The target is a bacterial DUF1858 domain-containing protein.

Target sequence: MKLPITGDTLIEDVVRAYPKSVSVFLEFGIRAIVCGDVIWGTIKDEAERVGADLEKLLEALNKLTEERQIPTI

Starting antibody Fv, with each chain numbered sequentially: VH: EVKLVESGEGLVKPGGSLKLSCAASGFTFSKSFMSWVRQTPEKRLDWVAYILLNDIIKYYADTVKGRFTISRDNARNTLYLQMSSLKSEDTAMYYCTRMDVSGDDWALDVWGTGTTVTVSS VL: DIVMTQSQKFMSTSVGDRVSVTCKASQNIRSYLAWYQQKSGQSPKVVIYSASNRYSGVPDRFTGSGSGTDFTLTISNVQSEDLAEYFCHQDYGPSWTFGGGTKLEIK

The predicted pose of the binder on its target:
Amino acid sequence: MKLPITGDTLIEDVVRAYPKSVSVFLEFGIRAIVCGDVIWGTIKDEAERVGADLEKLLEALNKLTEERQIPTI
Amino acid sequence: EVKLVESGEGLVKPGGSLKLSCAASGFTFSKSFMSWVRQTPEKRLDWVAYILLNDIIKYYADTVKGRFTISRDNARNTLYLQMSSLKSEDTAMYYCTRMDVSGDDWALDVWGTGTTVTVSS
Amino acid sequence: DIVMTQSQKFMSTSVGDRVSVTCKASQNIRSYLAWYQQKSGQSPKVVIYSASNRYSGVPDRFTGSGSGTDFTLTISNVQSEDLAEYFCHQDYGPSWTFGGGTKLEIK
């Protein structure tokens, strides 16, 4: 998955790479998983659907990538 | 026991103001979306506003934008609706409602008993 | 705003019958639809969430169906306690809107 996370990034790619992103999406009113399935579409499209602030959402999501880049063995 | 109790009913003149409160108990308030829904004398349900997990992200029906403010105090388990510039069309029973977002069953699953707002000259 | 239309305002039926309440959205809302029951003098109660899932404690004679724009609440083997008004509600967003309601009368 390319970094940084942008409005064109697929929600499923973010959730798969960073499972804690589900909670970040929820804080912005986005239901990333519906009936057991990760929703299809870009972050921009879902933010527009629910009326969320895309820039603040992307800022919060990209903070997860900074935390998750610490190497593990 | 999950419970929502509204208060602040009143009779006000057009242009007046009123603040409604909703006391929540029996669940983790800060983990739920909260909403105000009103029922008109004609028995129609009108969604008024909802607020996400904290006092930051809020959405309003077009008919109340700029006149009503939804807010929450997670430390006190209380939801509020500040109403101003009231119109006769705002006359309704106002319900406090919860959407529990911890699972897959997102719906307005808890409703209070309602509080009456009457706007008349 | 997404307009939710319940074309039938009143419906009359008999105990033991099957009745269907319809709801149409002005745009595709996927399955972001719930059905609420309101009995006289009471607050609304959720019956169906996500278009087709019964809420906990709801009798299996209540079924929800549809997706996209056209939704149906079906009550089979109607009972006298099903006398109520039924509302559809979308939470697709960003606004949340209700249908106008369908009042079910039992004879």

All structures and outcomes here are computed predictions, and none has been confirmed by experiment.

## Round 1

The changes are heavy-chain F33I, Y50L and Y59I. F33 rests against target L26 and G29, Y50 grazes target V50, and Y59 lies against target G51 and hydrogen-bonds to its backbone.

For this variant, predicted affinity declines sharply. No reliable pose emerges, so the new contacts are unknown. Losing three aromatic rings and the Y59 hydroxyl may leave too little to hold the target.

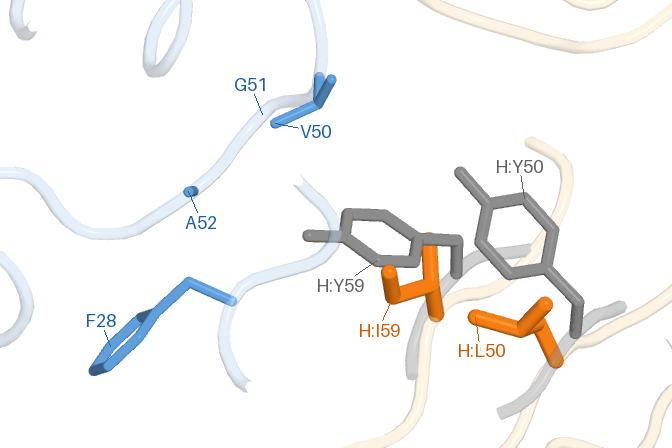
Heavy-chain Y59I and Y50L near target F28, V50 and G51, with old side chains in gray, new ones in orange and target residues in blue. These views use one predicted model apiece and draw its polar contacts as dashes; the description keeps to bonds found in a majority of the models.

## Round 2

Heavy-chain D104L comes with light-chain D91Q. D104 brushes target I33, C35 and G36, while D91 forms a salt bridge with target R31.

With these changes, the binder is predicted to grip the target much worse. Its placement is uncertain. Both changes remove negative charge near R31, and glutamine cannot form the salt bridge, which may explain the loss.

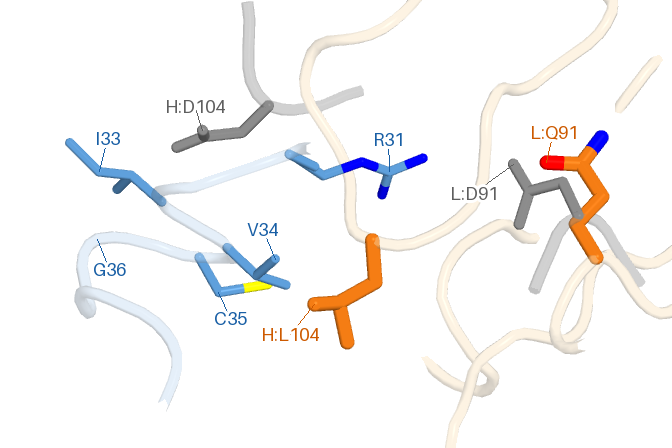
Heavy-chain D104L and light-chain D91Q near target R31, I33 and C35.

## Round 3

This round pairs heavy-chain Y59W with light-chain G93L. Y59 bonds to the backbone of target G51, and G93 only skims target R49.

In this model, the pair appears to leave the binder far worse at binding. The complex has no dependable arrangement. Tryptophan lacks the tyrosine hydroxyl, and either larger side chain could crowd the interface.

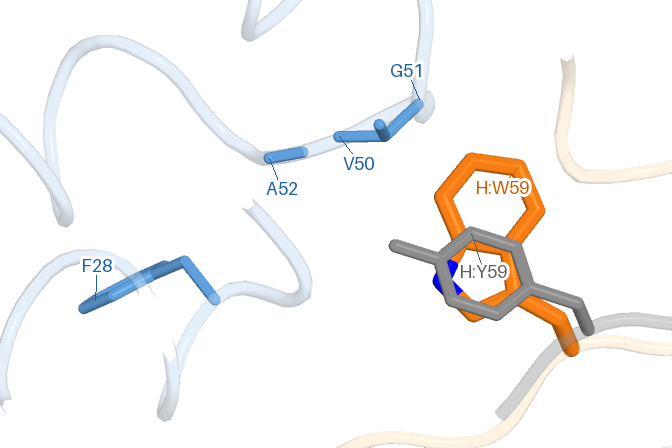
Heavy-chain Y59W near target F28, V50 and G51.

## Round 4

The changes are heavy-chain I57V and light-chain G93E. I57 sits against target F28, and G93 lightly touches target R49.

Binding-wise, the variant is predicted to be badly impaired. Without a trustworthy pose, the cause is unclear. Valine may fall short of F28, and an acid near R49 does not rescue the pair.

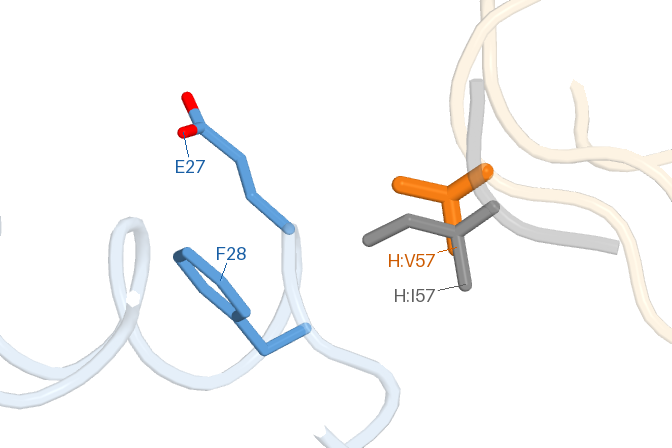
Heavy-chain I57V near target E27 and F28.

## Round 5

Heavy-chain G103P joins light-chain D91N. G103, in CDR-H3, has no lasting target contact, while D91 pairs with target R31.

The variant falls far below the best design so far in predicted binding. It settles into no clear position. The salt bridge is again ruled out, but proline could also distort the loop.

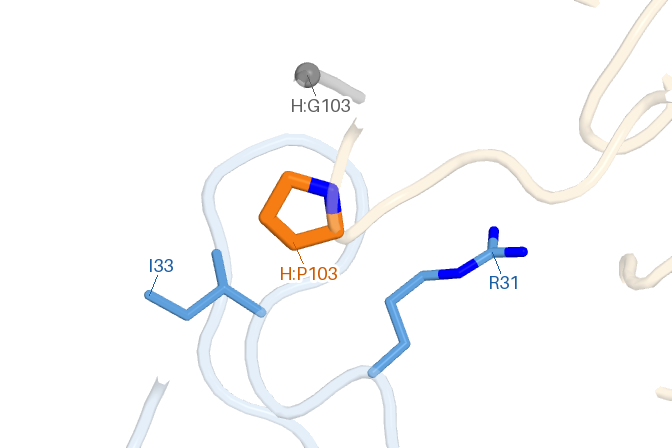
Heavy-chain G103P near target R31 and I33.

## Round 6

This round makes heavy-chain D105E and light-chain G93T. D105 has no consistent target contact, and G93 grazes target R49.

For this variant, we'd expect stronger binding than for the best design so far, and both changes carry forward. T93 hydrogen-bonds to the R49 backbone, and E105 just reaches target R31. A small hydroxyl-bearing side chain may suit position 93 better than leucine or glutamate, though each was tried with a different partner change.

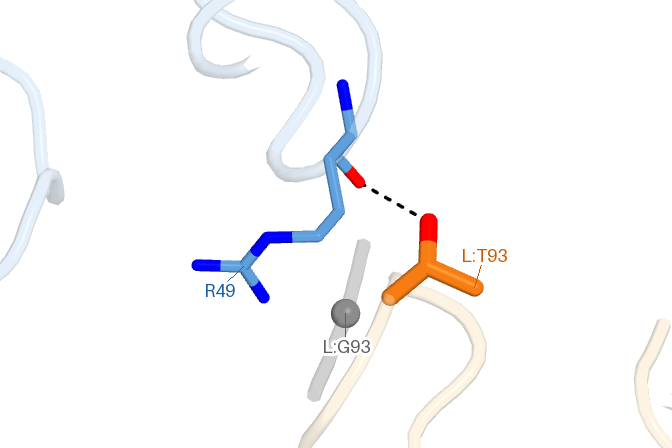
Light-chain G93T beside target R49.

## Round 7

The changes are heavy-chain L52F and Y59F, plus light-chain P94R. L52 leans on target F28, Y59 bonds to the target G51 backbone, and P94 rests on target V50.

Predicted affinity drops steeply. The model cannot place this variant with confidence. Like the earlier Y59 replacements, phenylalanine lacks the hydroxyl, although added bulk at 52 or a positive charge near target R49 could also be responsible.

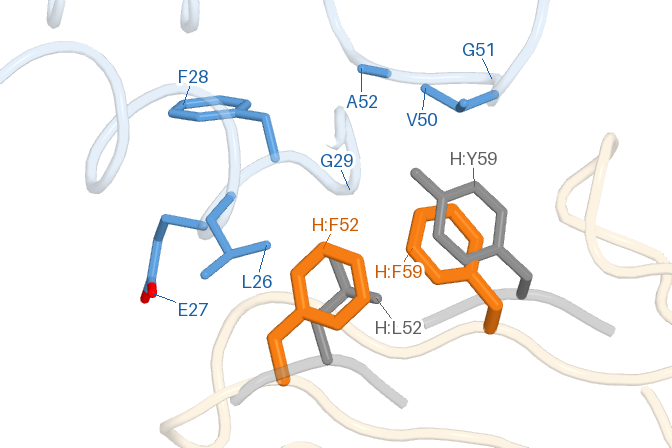
Heavy-chain L52F and Y59F near target F28, V50 and G51.

## Round 8

Heavy-chain L52N comes with light-chain R30Y. L52 contacts target F28. R30 forms a salt bridge with target E46 but also lies near the like-charged target R49.

With this pair, the modelled grip on the target is much worse. No convincing pose results. Asparagine is a poor partner for a hydrophobic ring, and losing the E46 bridge may outweigh any relief from repulsion.

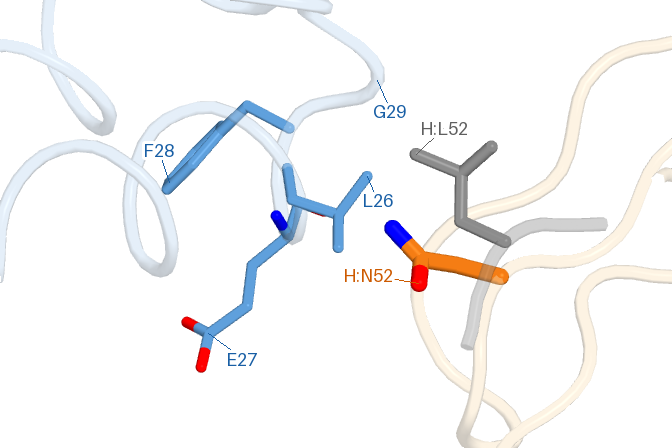
Heavy-chain L52N near target E27, F28 and G29.

## Round 9

The changes are heavy-chain F33W, V101T and W106P. All three old residues touch target L26, with F33 also meeting target G29 and W106 meeting target R31.

In this model, the set appears to leave the binder better at binding, and all three changes are kept. W33 covers target L26, G29, I30 and R31 and hydrogen-bonds to the L26 backbone. T101 stays on L26, and P106 lies against R31 and target V34. Heavy-chain Y59 loses its hold on target G51, and heavy-chain D104 loses a backbone hydrogen bond to R31. Tryptophan's broad ring and NH donor plausibly help offset this, but no variant isolates it.

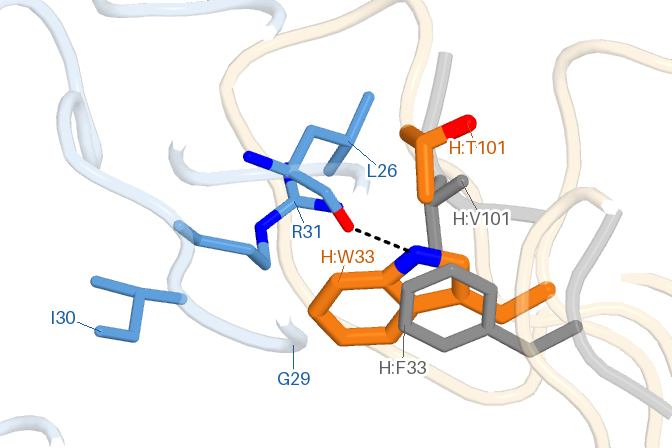
Heavy-chain F33W and V101T near target L26, G29, I30 and R31.

## Round 10

This round combines heavy-chain D100E with light-chain Y92G and P94V. D100 brushes target R31, Y92 lies against target R49 and bonds to it through its own backbone, and P94 touches target V50.

Predicted binding is severely impaired. G92 keeps the backbone bond but loses the packing, V94 still meets V50, and E100 makes no stable contact. Light-chain T93 loses its bond to R49 and heavy-chain I57 leaves target F28, while light-chain N53 gains contact with target C35. Removing a ring and a rigid proline may loosen CDR-L3 and shift the binder.

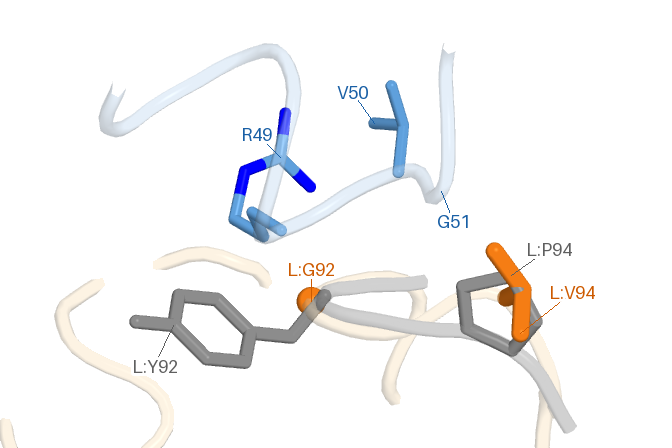
Light-chain P94V and Y92G near target R49, V50 and G51.

## Round 11

The changes are heavy-chain M99E and G103S. M99 only skims target R31, and G103 has no regular target contact.

The variant is predicted to outperform the best design so far, so both changes stay. E99 lies along R31 and forms a salt bridge with it, while the S103 backbone hydrogen-bonds to the same arginine. Surrounding this positive side chain with an acid and backbone partners probably explains the gain.

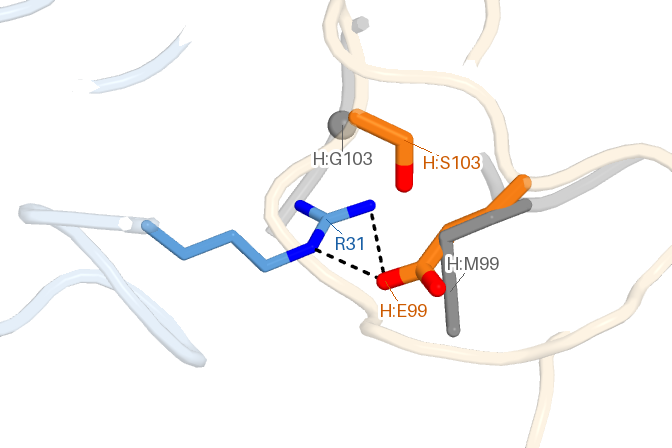
Heavy-chain G103S and M99E around target R31.

## Round 12

Heavy-chain D100V and P106V come with light-chain Y49K. The D100 backbone bonds to target R31, P106 contacts target R31 and V34, and framework residue Y49 rests on target C35.

Here we'd expect far weaker binding than for the best design so far. Both valines keep the old contacts, but K49 no longer holds C35. Heavy-chain D104 slips off target I33 and V34, and heavy-chain S103 loses its backbone bond to R31 as heavy-chain E105 gains one. CDR-H3 seems to rearrange, and the added net positive charge may also disfavor R31.

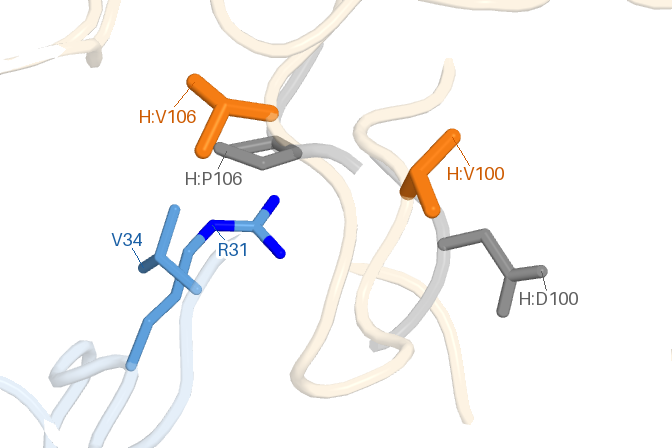
Heavy-chain P106V and D100V near target R31 and V34.

## Round 13

The changes are heavy-chain E99T and light-chain Y32L. E99 forms a salt bridge with target R31, and Y32 lies against target R49.

For this variant, computed affinity declines. T99 only grazes R31, while L32 still contacts R49. The missing salt bridge is the likelier cause, though leucine may also suit arginine less well than an aromatic ring does.

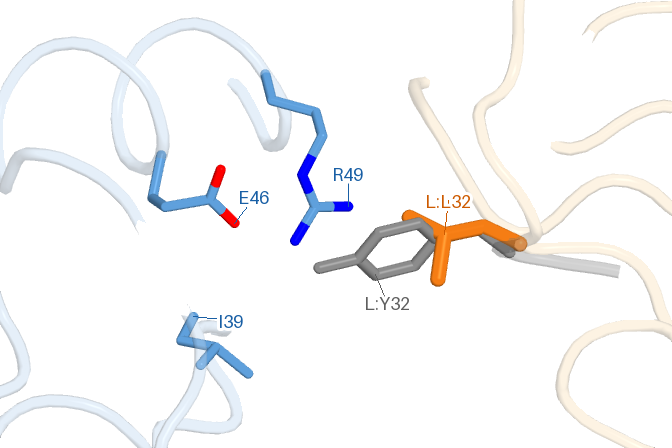
Light-chain Y32L near target I39, E46 and R49.

## Round 14

Heavy-chain T101P joins light-chain Y92R. T101 touches target L26, and Y92 holds target R49 through packing and a backbone hydrogen bond.

With these changes, the binder is expected to grip the target far worse. Its pose is unresolved. Arginine at 92 would face a like charge, and proline may bend CDR-H3 unfavorably.

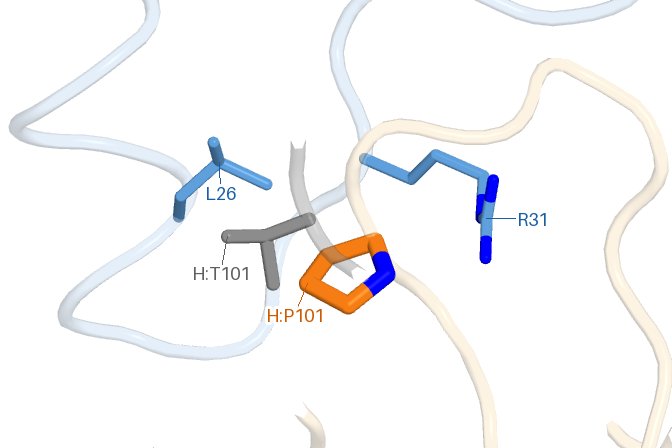
Heavy-chain T101P near target L26 and R31.

## Round 15

The changes are heavy-chain L53V and D104F. L53 contacts target L26 and E27. D104 lies along target I33, V34 and C35 and hydrogen-bonds to the backbones of target C35 and G36.

In this model, the pair appears to leave the binder worse at binding. V53 retains only E27. F104 keeps I33 and the backbone bond to C35, but loses the V34 and C35 packing and the G36 bond. Valine seems too short, and phenylalanine cannot replace aspartate as a hydrogen-bond acceptor.

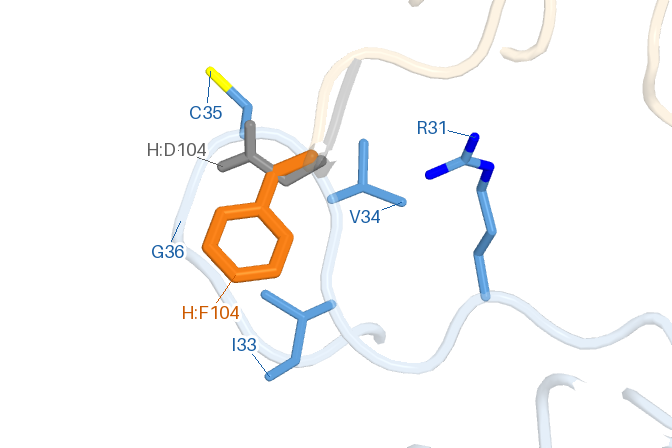
Heavy-chain D104F near target I33, V34, C35 and G36.

## The resulting design

The best design overall comes from round 11. It carries heavy-chain F33W, M99E, V101T, G103S, D105E and W106P, plus light-chain G93T. It is predicted to bind far better than the starting design, with a confidently modelled interface.

Final sequence: VH: EVKLVESGEGLVKPGGSLKLSCAASGFTFSKSWMSWVRQTPEKRLDWVAYILLNDIIKYYADTVKGRFTISRDNARNTLYLQMSSLKSEDTAMYYCTREDTSSDEPALDVWGTGTTVTVSS VL: DIVMTQSQKFMSTSVGDRVSVTCKASQNIRSYLAWYQQKSGQSPKVVIYSASNRYSGVPDRFTGSGSGTDFTLTISNVQSEDLAEYFCHQDYTPSWTFGGGTKLEIK

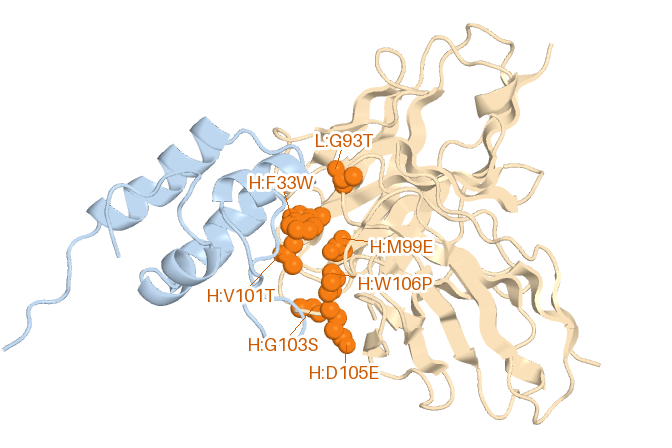
The final complex, with the target in pale blue, the binder in pale orange and side chains that differ from the start as orange spheres.

## What this target wants

The predictions favor an acid at heavy-chain 99 to pair with target R31, supported by backbone bonds from heavy-chain D100 and S103. Along target I33 to G36, they favor a small acceptor, aspartate, at heavy-chain 104, with heavy-chain P106 and light-chain Y49 packing nearby.

Across target L26 to I30, they favor a large aromatic donor, tryptophan, at heavy-chain 33, alongside T101 and the aliphatic L52, L53 and I57 of the same chain. Heavy-chain Y59 bonds to the backbone of target V50 and G51 in the final model.

Around target R49, they favor aromatic rings at light-chain 32 and 92 and a small hydroxyl-bearing residue at 93. Light-chain P94 covers target V50, and light-chain R30 pairs with target E46.

The predictions disfavor removing acids near target R31, adding positive charge near target R49, shortening the hydrophobic side chains and replacing the contacting tyrosines. Every round combines changes, so these position-by-position preferences remain inferences.